Designing a minibinder against a flavobacterial HMA domain

A phenylalanine stands at the end of a helix crowded with glutamates, an oily ring beside a strip of negative charge. It marks the site on our target, an HMA domain-containing protein from Flavobacteriia.

Here is the target: MKTIVLIALLTVVGTAWGQKAPKTQTIVIHTSAECAECEERLESGLNFTKGVSFAELDLETRDVTIKYSTKKMTPEKLRSIINELGYDADGTKAKPEALEKLPSCCKPGGMEKHE

And here is the starting minibinder, 94 residues long: SEERRRRFARELLRLFYEGAEEAVIELPASRRAKRRLRRRLMRIIREVEGAGEVTKRLTEDAILDMVFAMRRFGVPYSYLKEFKRRMYIFVNAN

That phenylalanine is the target's F48, and the binder faces it and its surroundings with helices 3 and 4. Every structure and outcome here is computed, and none has been tested in the laboratory. Each round mutates the template, meaning the best binder so far.

Round 1. We begin with R85P in helix 4, where the arginine rests on target F54 and forms a salt bridge with target E56. Predicted binding is sharply reduced, and no reliable pose emerges. Proline probably both forfeits those contacts and disrupts the helix.

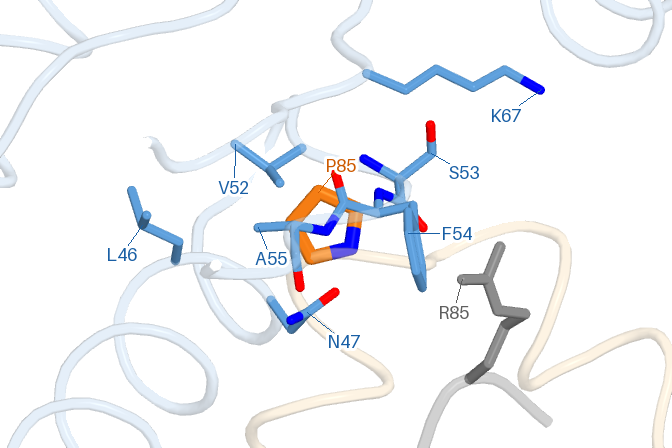
R85P near F54 and S53, with the old side chain in gray, the new one in orange and target residues in blue. Only one of the repeated predictions is pictured each time, with dashes for its possible hydrogen bonds; the discussion ignores those that don't recur across predictions.

Round 2. K84R+R85Y+I89K replaces the same arginine, a lysine paired with target E39, E40 and E43, and an isoleucine grazing target F54. Computed binding goes far down, and the binder's placement becomes uncertain. Disturbed charge pairing is plausible, though we cannot blame any single mutation.

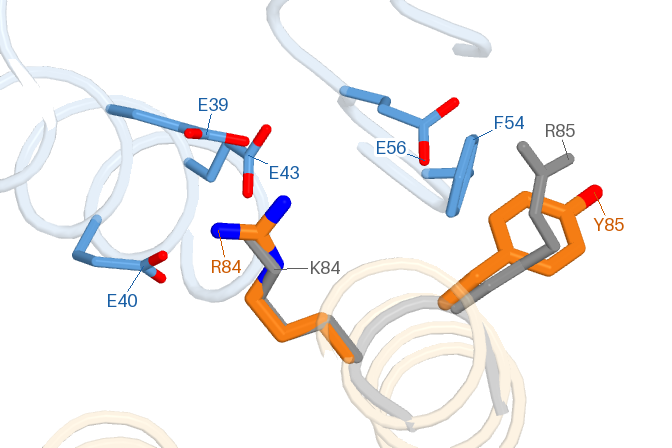
K84R+R85Y beside target E39, E40, E43, F54 and E56.

Round 3. Next comes Y88K+I89D in helix 4. The tyrosine lies against target N47 and F48, while the isoleucine skims F54. The pair is predicted to destabilize the complex severely, leaving no dependable pose. Charged side chains are probably poor partners for these aromatic rings.

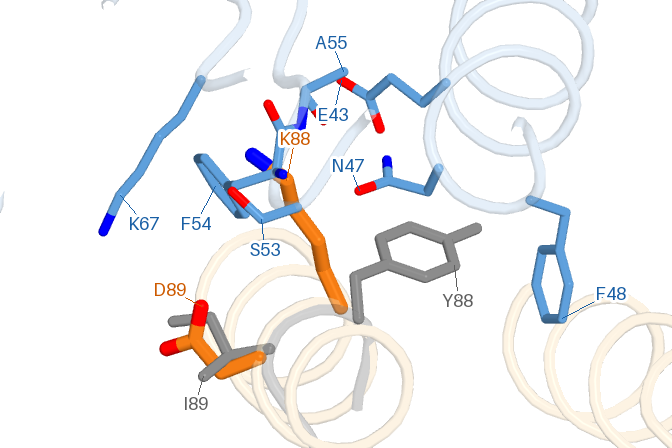
Y88K+I89D near target N47, F48 and F54.

Round 4. E47R reverses a charge in binder helix 2, at a position with no lasting target contact. Predicted affinity is higher, and E47R enters the template. The arginine makes no lasting contact either, so the interface does not explain the gain.

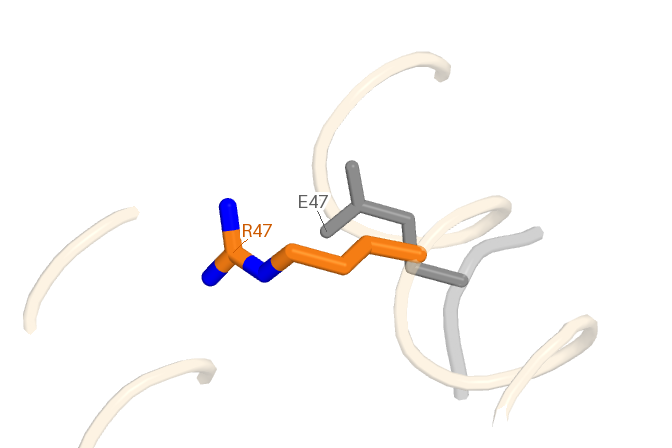
E47R, with no target residue near enough to draw.

Round 5. In V67I+Y88R, the helix 3 valine touches target E40, and the tyrosine covers target N47 and F48. Predicted binding is greatly reduced, with no trustworthy pose. Losing the ring at 88 may be the common thread with round 3, although neither round isolates it.

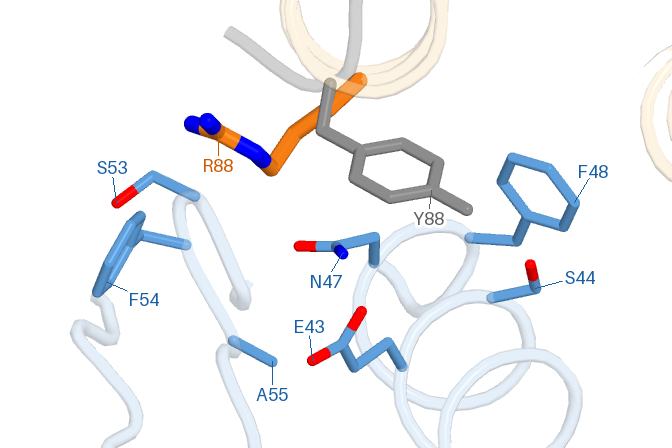
Y88R near target N47, F48 and F54.

Round 6. K56P+L64Y+K81I changes a leucine lying on target E40 and S44, plus binder K56 and K81, which brush target F48 and E56 respectively. This is expected to reduce affinity substantially, and the binder finds no clear position. Proline may break helix 3, but the other mutations could contribute.

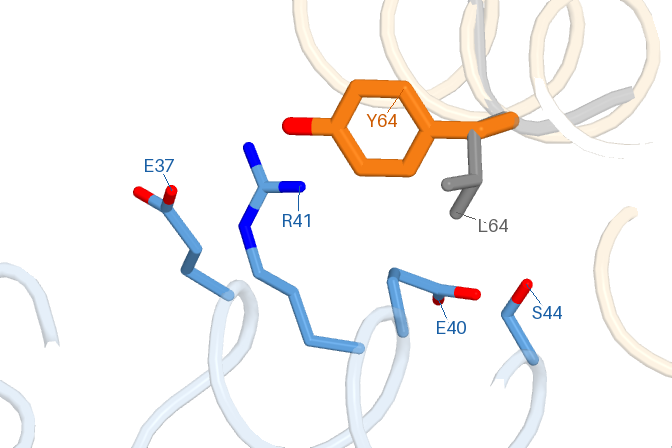
L64Y among target E37, E40, R41 and S44.

Round 7. Now consider E60Q+F68Y in helix 3. The glutamate hydrogen-bonds to target S44 and leans on F48, while the phenylalanine meets target E37 and E40. Computed binding goes up strongly, and both mutations join the template. Q60 keeps the glutamate's contacts, Y68 rests on target E40, and binder I89 settles against target F54. Shedding a negative charge near an acidic surface may help, but the two effects are not separated.

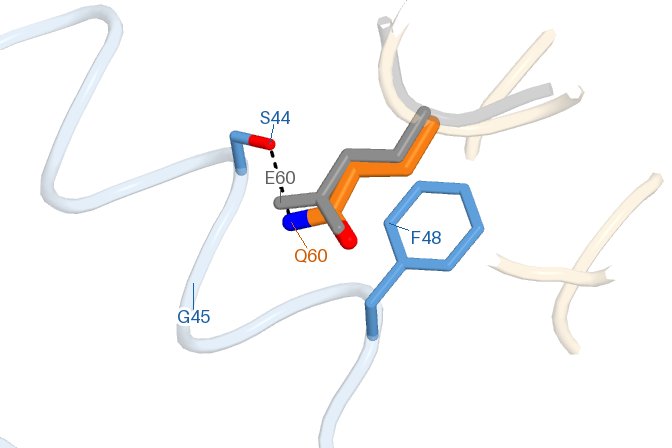
E60Q beside target S44, G45 and F48.

Round 8. L64A+R85W alters the leucine on target E40 and S44 and the arginine on target F54 and E56. Predicted affinity is much lower. The binder shifts: A64 touches target E40 and R41, W85 finds no stable partner, and Q60 trades its hydrogen bond to target S44 for one involving the backbone. Together these mutations seem to unseat the helices.

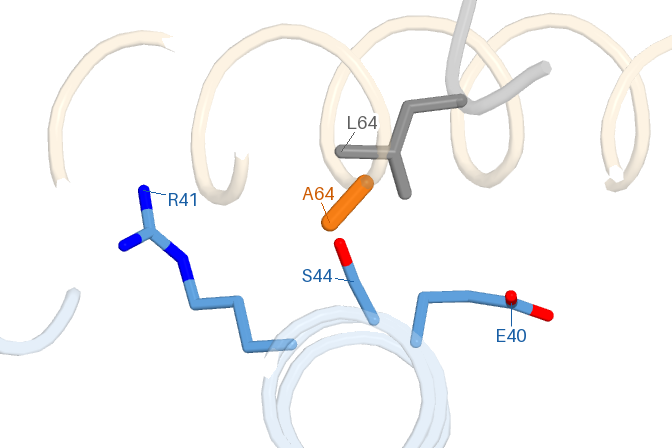
L64A beside target E40, R41 and S44.

Round 9. I89Y puts a ring where isoleucine contacts target F54. Predicted binding is essentially unchanged, so the template stays. Tyrosine makes the same contact, suggesting that this position accepts different bulky side chains.

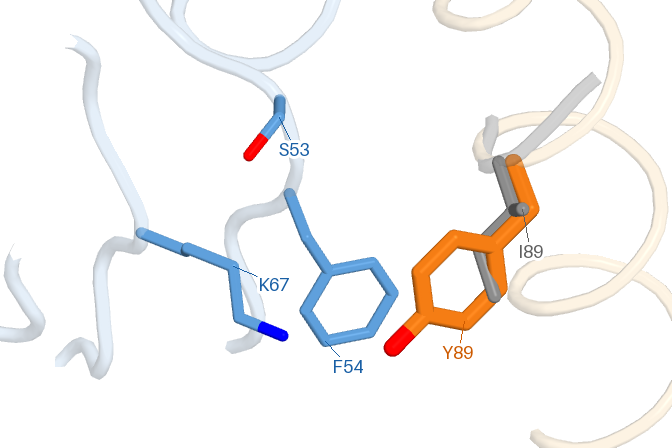
I89Y near target S53, F54 and K67.

Round 10. V67F+R85K enlarges the valine on target E40 and exchanges the arginine on target F54 and E56. Computed binding goes down steeply. F67 still touches E40 and K85 still touches F54, but the salt bridge disappears, and binder Q60 and L64 lose their contacts with target S44. The larger ring may pry helix 3 away, and lysine may substitute poorly for arginine.

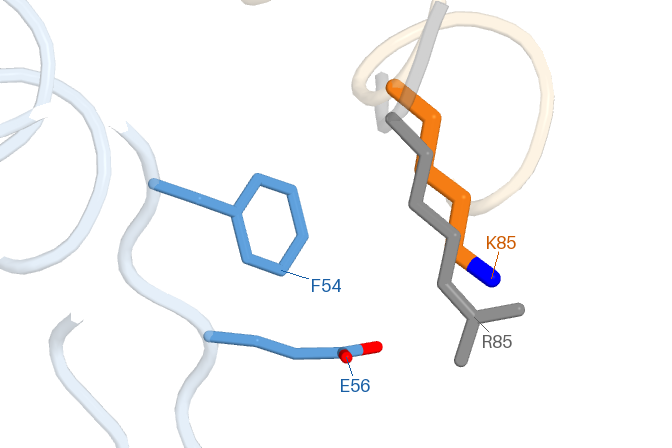
R85K beside target F54 and E56.

Round 11. Q60N+R85I shortens the glutamine on target S44 and F48 and again replaces the arginine facing target F54 and E56. The combination is predicted to destabilize the complex greatly, and no convincing pose remains. Lost reach at either position could be responsible.

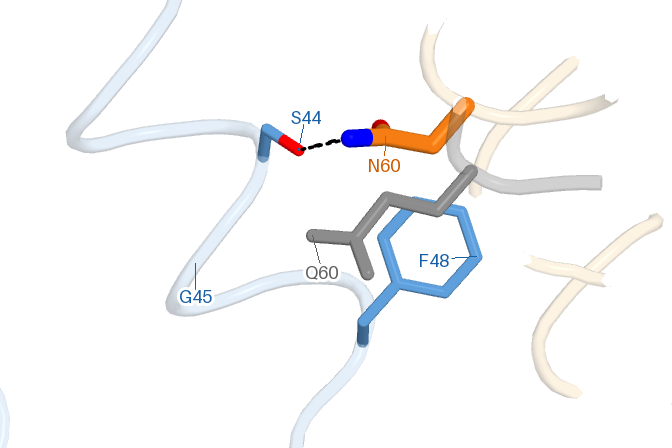
Q60N near target S44, G45 and F48.

Round 12. Q60V changes only that glutamine, the hydrogen-bond partner of target S44. Predicted affinity is far lower, with the binder's position unresolved. Valine's side chain cannot hydrogen-bond and suits helices less well, so a long polar residue appears important here.

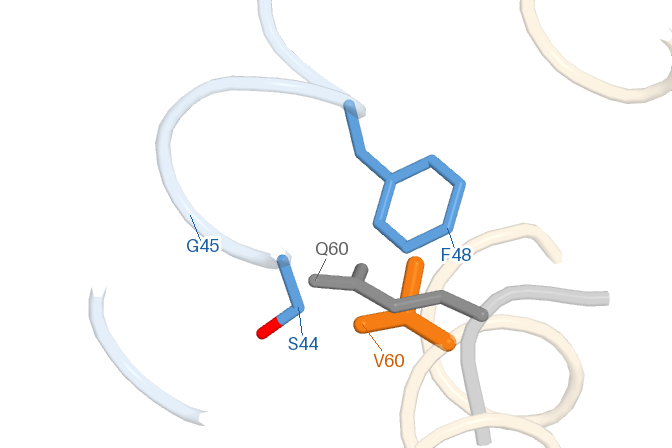
Q60V near target S44, G45 and F48.

Round 13. K56M+K84W+Y88S replaces the lysine brushing target F48, the lysine among the target's glutamates, and the tyrosine on target N47 and F48. Predicted binding is heavily reduced. In a shifted pose, M56 meets target F48, W84 lies on target S44 and N47, and S88 hydrogen-bonds to the backbone of target V52. These contacts apparently cannot repay the lost salt bridges and packing.

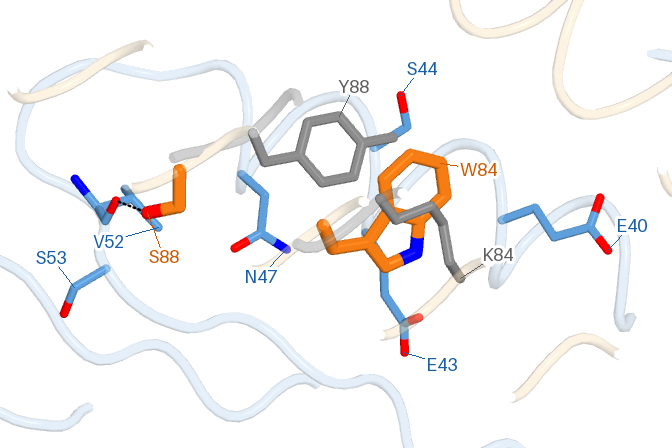
K84W+Y88S near target E40, E43, S44, N47 and V52.

Round 14. In L64F+Y68R+I89L, the outgoing leucine touches target E40 and S44, the tyrosine E40, and the isoleucine F54. The set is expected to enhance affinity, and it becomes the template. F64 spreads over target E40 and R41, and R68 pairs with target E37, though close to the like charge of R41. L89 stays on target F54, which binder Y88 now also reaches. Broader packing may explain the gain, but no mutation is tested alone.

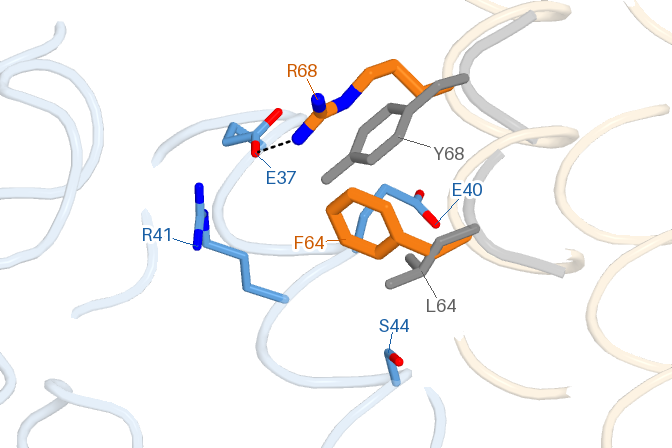
L64F+Y68R among target E37, E40, R41 and S44.

Round 15. Q60Y+Y77F+N92L changes side chains that hydrogen-bond, respectively, to target S44, target E39, and the target backbone at N47 and S53. Computed binding goes down drastically, with no credible pose. Round 12 suggests that losing Q60 could suffice, so we learn little about the other mutations.

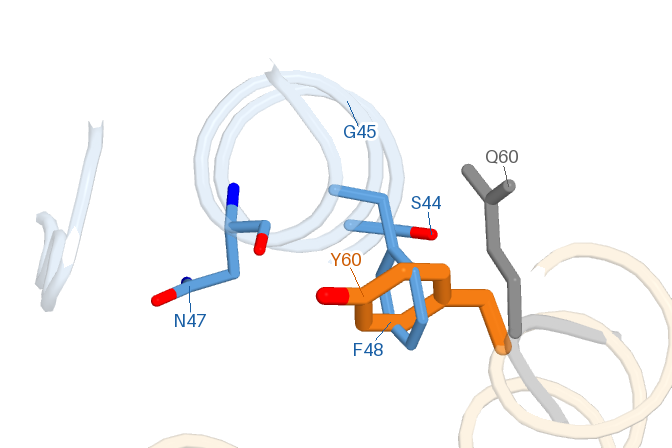
Q60Y near target S44, N47 and F48.

Round 16. R68S removes the arginine paired with target E37 and close to target R41. Predicted affinity is about the same, and the template keeps R68. Serine makes no persistent contact, so perhaps the arginine's attraction and repulsion roughly cancel.

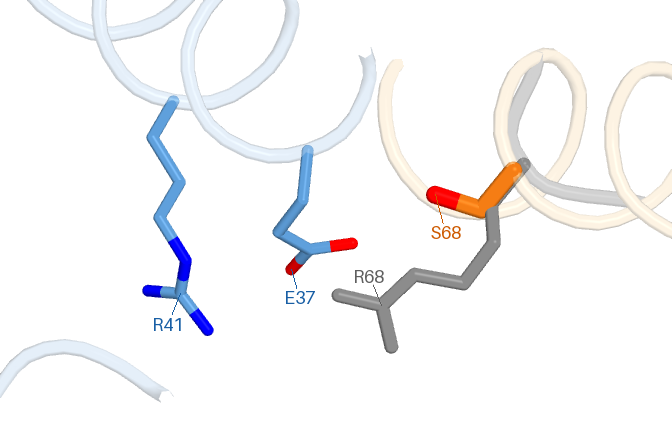
R68S near target E37 and R41.

Round 17. R71Y replaces a helix 3 arginine that lies on target A36 and E40 and forms a salt bridge with the latter. Predicted binding is reduced. Tyrosine retains only A36, and binder K84 stops packing against target E40. New contacts elsewhere, including a hydrogen bond from binder Y88 to E40, seem not to offset the lost charge pair.

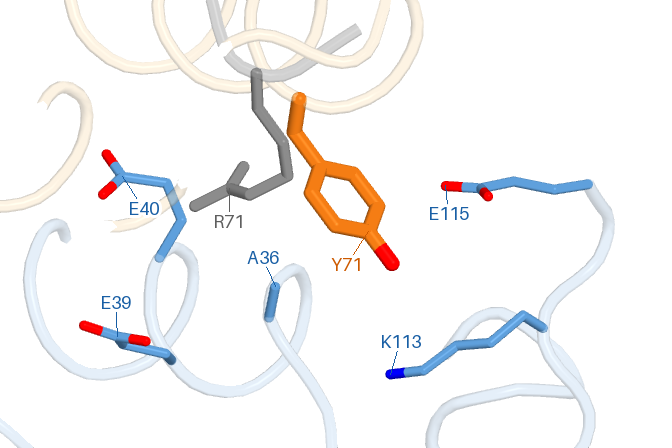
R71Y near target A36, E39 and E40.

Round 18. N92Y changes the helix 4 asparagine that hydrogen-bonds to the target backbone at N47 and S53. Computed binding holds roughly level, and the template stands. Tyrosine lies against target V52 and S53, perhaps trading hydrogen bonds for packing. Binder R85 also loses its salt bridge to target E56, so that bridge may be dispensable here.

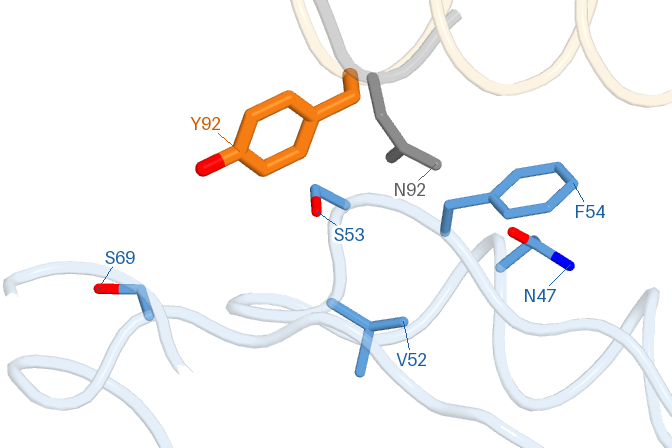
N92Y beside target N47, V52 and S53.

Round 19. T59S+N92Q trims a helix 3 threonine touching target F48 and lengthens that same backbone-binding asparagine. Predicted affinity is much lower. S59 leaves F48, while Q92 hydrogen-bonds to the target backbone at N47 and V52. Binder Q60 loses its bonds to target S44, and R85 its bridge to target E56. Helix 3 may have loosened, though either mutation could be the cause.

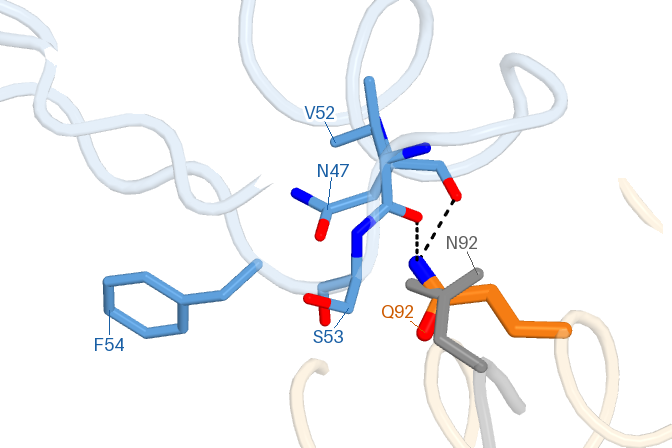
N92Q beside target N47, V52 and S53.

The best design is the template from round 14. It carries E47R+E60Q+L64F+F68R+I89L, and its predicted binding is greatly improved over the start, with a confidently modelled interface.

Its sequence is: SEERRRRFARELLRLFYEGAEEAVIELPASRRAKRRLRRRLMRIIRRVEGAGEVTKRLTQDAIFDMVRAMRRFGVPYSYLKEFKRRMYLFVNAN

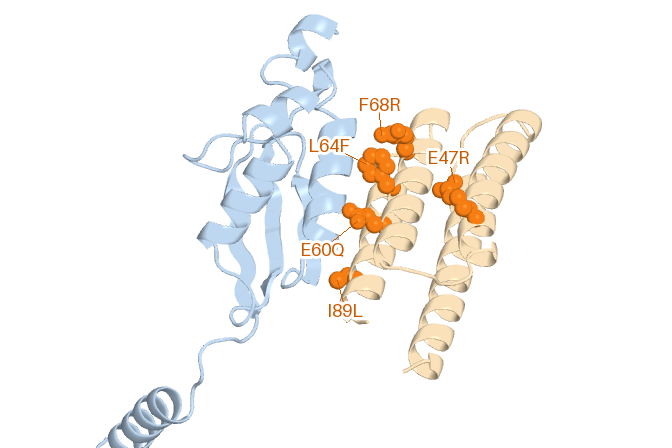
The final complex, with the target pale blue, the binder pale orange, and side chains that differ from the start as orange spheres.

So what does this target want? Around its S44 and F48, the predictions favor a long, polar side chain at binder position 60, with glutamine in the best design, while binder T59, I63, Y88 and V91 enclose the ring. Along its acidic helix, they favor positive charge from binder R71 and K84, accompanied by Y77's hydrogen bond and packing from F64 and V67. At its F54 and E56, they favor arginine at binder position 85, with a bulky, uncharged neighbor at 89. Every variant lacking R85 fares far worse, although only proline is tried alone.

Binder positions 68 and 92 allow some variety, and arginine at 47 improves predicted binding without a lasting contact. The predictions argue against proline within the contact helices, a short side chain at 60, and giving up the charge at 71 or the ring at 88. Many of these warnings rest on combined mutations, so the firmest are those for positions 60, 71 and 85.